# Mutating a nanobody against the CBM20 domain of rice DPE2

The target is the CBM20 domain of 4-alpha-glucanotransferase DPE2 from Oryza sativa subsp. japonica.

Target sequence: KKSLNTVTLVFKLPYYTQWGQSLLIAGSEPALGSWNVKQGLSLSPVHQGNELIWSGRVSVATGFTCQYNYYVVDDNKNVLRSESGEKRKLVLPEGVQDGDVVEIRDWWQ

Starting nanobody, numbered sequentially rather than by an antibody scheme: QVQLQESGGGLVQPGSSLRLSCAASGFTGPIIRMHWVRQAPGKGPEWVSSINYDGTDINYATSVKGRFSISRDNPSKTLYLQMNSLRPEDSAVYYCAAENLFPGPNGDIIVIYRGQGTQVTVSS

All structures and outcomes here are computed, not measured, with each effect judged by comparing predicted interfaces.

1. V111K and Y113Q, both in the binder's CDR3 loop, are predicted to destabilize the complex greatly. In the parent, which is the starting design, V111 nestles against target P93, V96, D100 and V102, while Y113 rests on target D100. The variant cannot be placed reliably on the target, so its contacts are unknown. A charged lysine probably suits the largely nonpolar surroundings of V111 poorly, although the loss of the tyrosine ring may also matter.

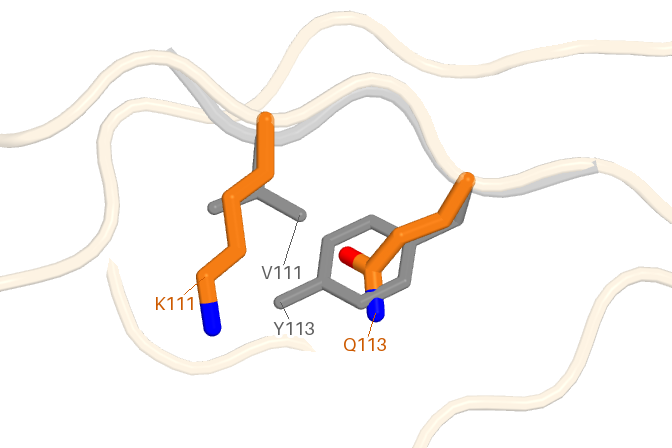
V111K and Y113Q with the old binder laid onto the new pose, old side chains in gray and new in orange; target residues, blue in close-ups, are too distant to be drawn here. Each close-up shows one of several predicted models, with close polar atoms joined by dashes; the text counts only contacts that most of the models share.

2. The CDR3 mutations I109Y and I110F give a far poorer predicted binder. The parent's I109 lies against target P93 and I104. Its neighbor I110 makes a main-chain hydrogen bond with target E103, in a strand, and leans its side chain on target R105. No dependable binding arrangement emerges for the variant. Both positions remain largely hydrophobic, which suggests a problem of size or shape at one or both.

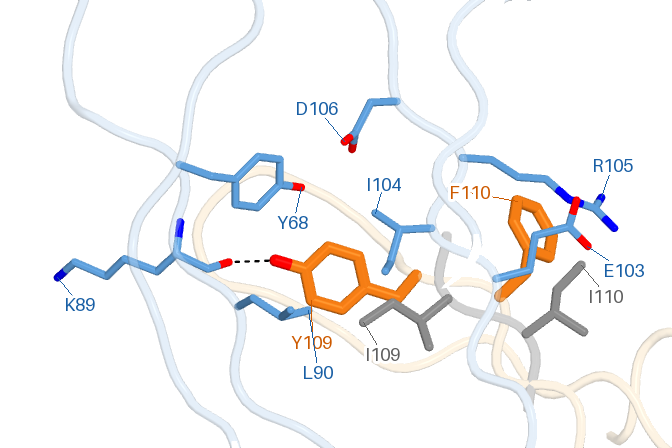
I109Y and I110F among target residues including L90, E103, I104 and R105.

3. With T56S in CDR2 and D108E in CDR3, computed binding is essentially unchanged. Binder position 56 has no consistent contact with the target as either residue. D108 is hydrogen-bonded to target R105 backbone to backbone, and E108 preserves that bond while its longer side chain lies along the arginine and forms a salt bridge. Binder R114 also gains a backbone hydrogen bond to target D100. The additions bring no net benefit, perhaps because polar groups at a surface are already well served by water, and the parent is retained.

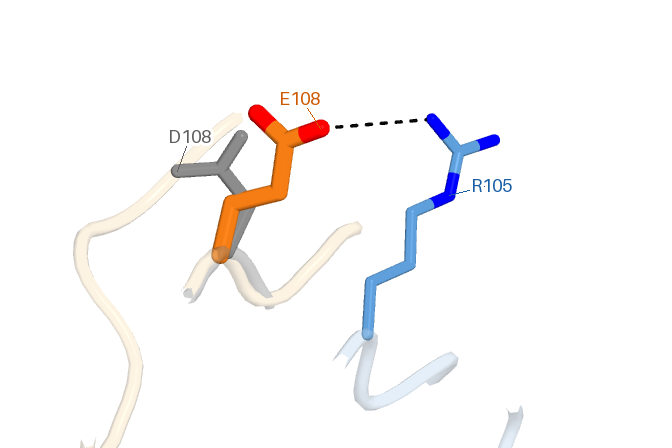
D108E beside target R105.

4. Combining D108E with V111Y sends computed binding sharply down. The parent's backbone bond from D108 to target R105, and the fit of V111 among target P93, V96, D100 and V102, give way to a complex too uncertain to interpret. Since D108E is tolerated in variant 3, the tyrosine is the likelier cause. A site that accommodates a compact valine may simply lack room for a ring.

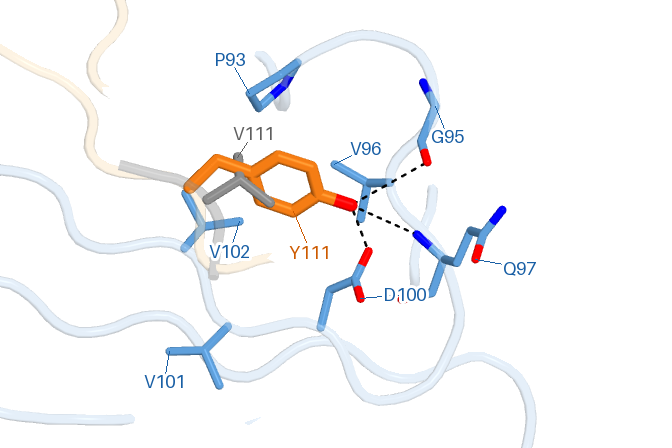
V111Y with nearby target residues, including P93, V96, D100 and V102.

5. The variant carrying D108Y and I112R in CDR3 is a poorer predicted binder. In the parent, D108 pairs with the backbone of target R105, and I112 with that of target V101, whose side chain it also touches. The variant docks differently. Y108 now pairs with target V101 and E103 and touches V96, while R112 pairs with target R105. The new arginine forms a salt bridge with target E86 and lies against target W107 and R88, close to the latter's like charge. Repulsion may offset the salt bridge, but with the whole pose altered, no single contact accounts for the loss.

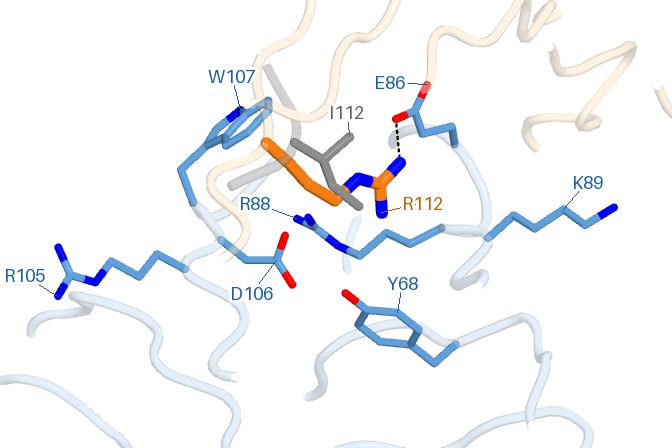
I112R with the old binder laid onto the new pose, near target residues including E86, R88, R105 and W107.

6. F102Y and G107F, again in CDR3, are predicted to destabilize the complex severely. The parent's F102 sits against target P93, and G107 only grazes target R105, D106 and W107. The variant's placement is unresolved. Glycine fits tight spaces and allows backbone angles that other residues resist, so phenylalanine could crowd or distort the loop. An effect of the hydroxyl added at binder position 102 cannot be excluded.

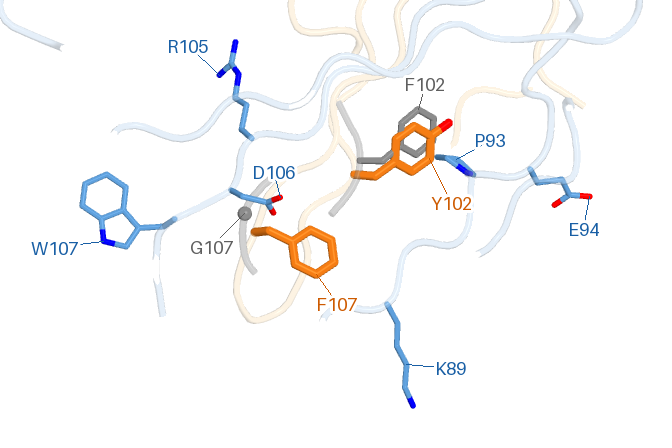
G107F and F102Y with target residues including P93, R105, D106 and W107.

7. D108E together with I109L leaves computed binding about level. E108 again keeps the backbone bond and adds a salt bridge to target R105. L109 retains the isoleucine's contacts with target P93 and I104 and extends to L90 and V102. Elsewhere, binder V2 gains a backbone hydrogen bond to target Q97, and binder P105 meets target K89 and L90. Position 109 appears to accept another aliphatic residue of the same size, but the broader contact yields no predicted advantage and neither mutation is kept.

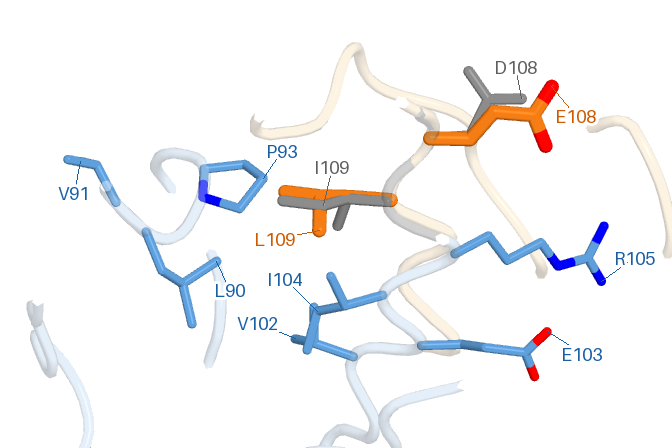
I109L and D108E with target residues including L90, P93, V102, I104 and R105.

8. When P105M accompanies I109V in CDR3, computed binding goes down. Binder P105 rests against target Y68, whereas methionine merely brushes target K89. The shorter V109 still reaches target P93 but loses I104. Binder E99 gains a salt bridge to target R105 and binder N106 settles against target Q109, yet these do not compensate. Lost nonpolar contact at either mutated site could explain the decline, as could the removal of proline's restraint on the loop.

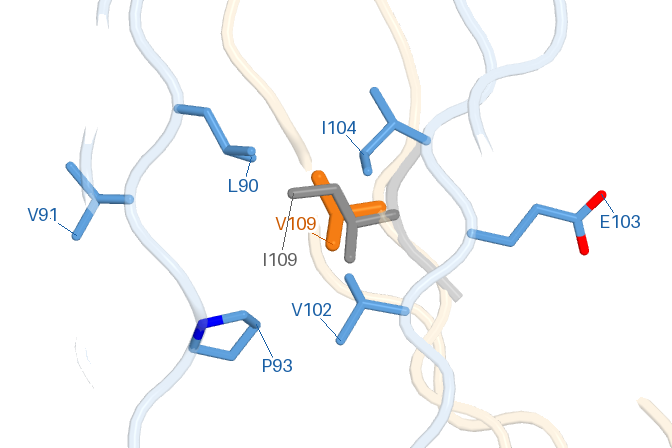
I109V with target residues including L90, P93, V102 and I104.

9. P30G in CDR1 and N106L in CDR3 make no appreciable difference to predicted stability. Binder position 30 does not steadily engage the target before or after. N106 hydrogen-bonds to target R88 and Q109 and to the backbone of W107. Leucine has no polar side chain, but it lies against target R88 and uses its own backbone to bond with target R88 and W107. Binder I109 also picks up target L90. The asparagine amide thus seems dispensable, though the parent stays.

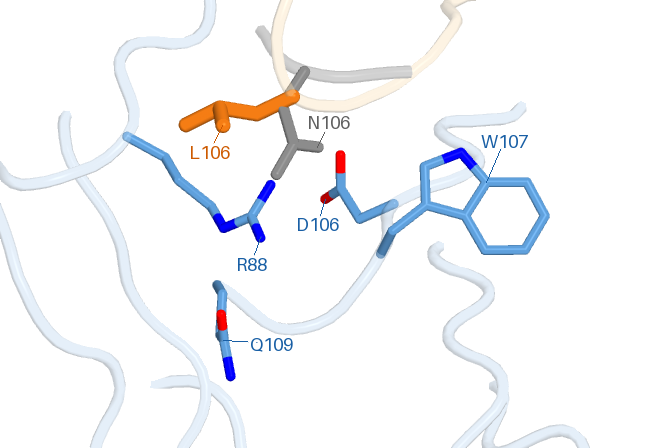
N106L with target R88, D106, W107 and Q109.

10. The pair F102W and V111W yields a much poorer predicted binder. Both original residues touch target P93, with V111 also fitting against target V96, D100 and V102. The variant has no trustworthy docked structure. The two tryptophans cannot be judged separately, but lysine, tyrosine and tryptophan at binder position 111 have each accompanied a large loss, consistent with a site that needs a small nonpolar side chain.

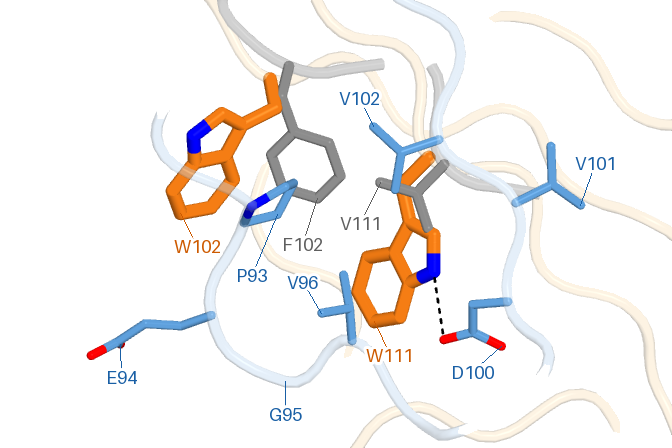
V111W and F102W with target residues including P93, V96, D100 and V102.

11. F102Y with I110N is predicted to destabilize the complex. In the parent, F102 covers target P93 and the I110 side chain lies along target R105; the variant's contacts cannot be assigned with confidence. Asparagine could in principle keep the backbone bond to target E103, but it favors strands less than isoleucine and offers less nonpolar surface. F102Y is also shared with variant 6, so either mutation may be responsible.

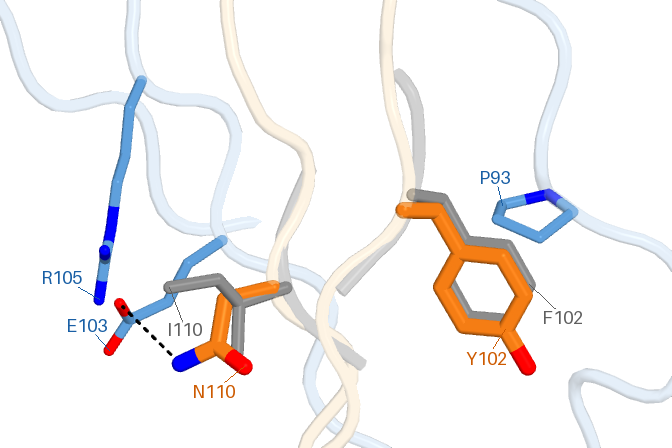
I110N and F102Y with target P93, E103 and R105.

12. On introducing D108Y and I110W, computed binding falls steeply. The original residues pair with the backbone of target R105 and E103, respectively, and the variant finds no well-defined position on the target. Bulky rings two residues apart would project from the same face of a strand and might disturb that pairing. This reading agrees with variants 2 and 5, although none of these isolates an aromatic substitution.

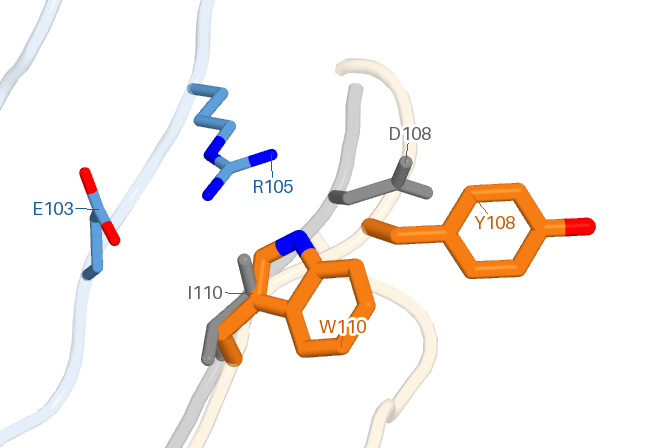
I110W and D108Y with target E103 and R105.

13. The adjacent CDR3 mutations N106G and G107T are predicted to stabilize the complex. G106 gives up the asparagine's hydrogen bonds to target R88, W107 and Q109 and only skims that surface. Binder position 107, previously in slight contact, now hydrogen-bonds to target R88 and D106 and sits against D106. In effect the glycine moves back one place, which may let the loop present a small hydroxyl-bearing side chain to these charged residues. Both mutations are carried forward in the new parent.

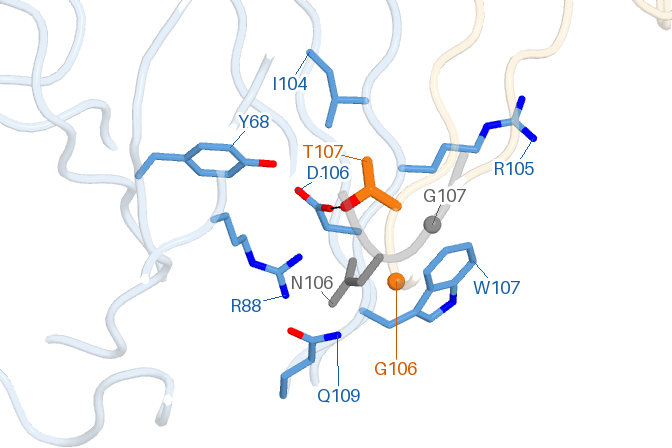
N106G and G107T with target residues including R88, D106, W107 and Q109.

14. Adding I110R and Y113H gives a better predicted binder. R110 preserves the main-chain bond to target E103, while its side chain shifts from target R105 to E103 and forms a salt bridge. H113 stays against target D100, as the tyrosine does in the parent, and adds a hydrogen bond to it. Each mutation supplies a partner for an acidic target residue, so either or both could produce the gain. This variant becomes the parent.

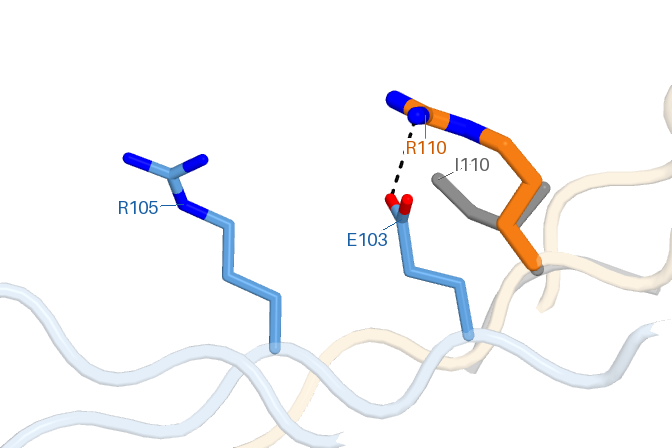
I110R with target E103 and R105.

15. R110V and the reversion H113Y leave computed binding much the same. V110 keeps the backbone bond to target E103 but trades the salt bridge for contact with target R105. Y113 still touches target D100, without the hydrogen bond. Elsewhere, binder E99 gains a salt bridge to target R105, binder G106 a backbone hydrogen bond to target R88, and binder I109 a contact with target L90, while binder V2 loses its bond to target Q97. Gains and losses may cancel, and the salt bridge to target E103 appears not to be essential. The parent keeps R110 and H113.

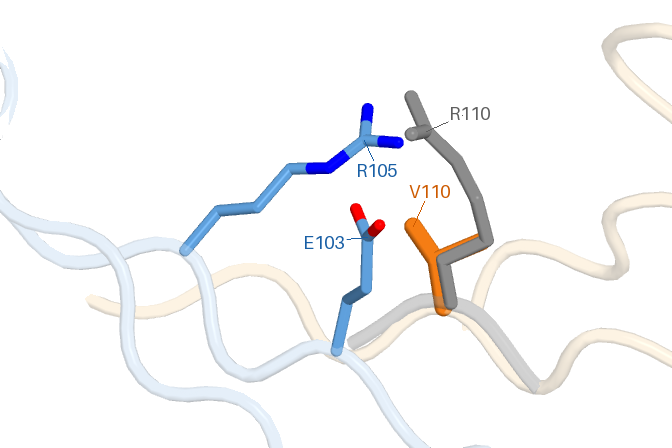
R110V with target E103 and R105.

16. With T107S and R110V, computed binding goes up. In the parent, T107 both hydrogen-bonds to target D106 and presses against it, whereas the smaller serine keeps only the hydrogen bond. V110 again maintains backbone pairing with target E103 and exchanges the salt bridge for contact with target R105. The contacts alone do not explain the gain, though valine's preference for strands may help. Variant 15 also contains V110, so the difference between them points to S107, the retained H113, or both. The two mutations are kept.

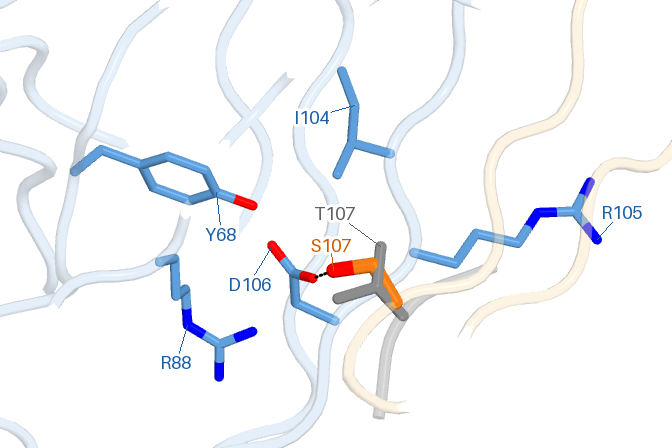
T107S with target Y68, R88, I104, R105 and D106.

Variant 16 is the best design overall. It differs from the start by N106G, G107S, I110V and Y113H, and is a far better predicted binder, with a confidently modelled interface.

Final sequence: QVQLQESGGGLVQPGSSLRLSCAASGFTGPIIRMHWVRQAPGKGPEWVSSINYDGTDINYATSVKGRFSISRDNPSKTLYLQMNSLRPEDSAVYYCAAENLFPGPGSDIVVIHRGQGTQVTVSS

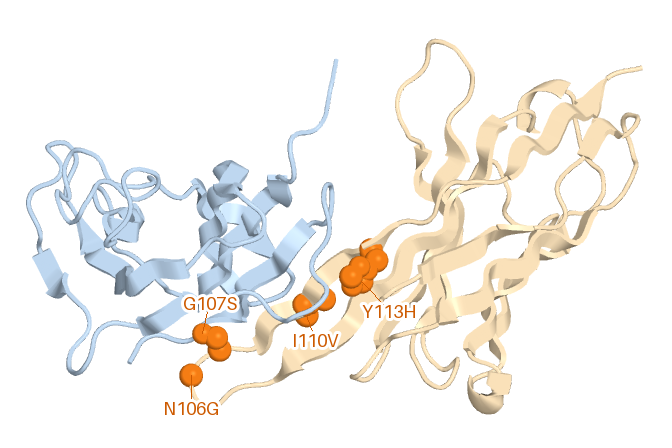
The whole final complex, with the target in pale blue, the binder in pale orange and the side chains that differ from the start as orange spheres.

For this target, the predictions favor a CDR3 that runs antiparallel to a target strand, with the backbones of binder positions 108, 110 and 112 bonded to target R105, E103 and V101. Between them, they favor aliphatic side chains facing the nonpolar patch around target P93: isoleucine or leucine at binder position 109 and valine at 111, with binder F102 alongside. Along the paired strand, binder position 108 accepts aspartate or glutamate, position 110 accepts valine, isoleucine or arginine, and the best design retains I112.

At the ends of this segment, the favored combination is modest in size and polar: binder G106 bonding through its backbone to target R88, binder S107 bonding to target D106, and binder H113 to target D100. The predictions argue against large or charged residues at binder position 111, aromatic rings at 107 through 111, and shortening I109 while replacing binder P105, with the caution that every mutation was assessed as part of a pair. Added salt bridges and broader contact do not reliably raise computed binding, and preserving the fit of the paired strand appears to matter more.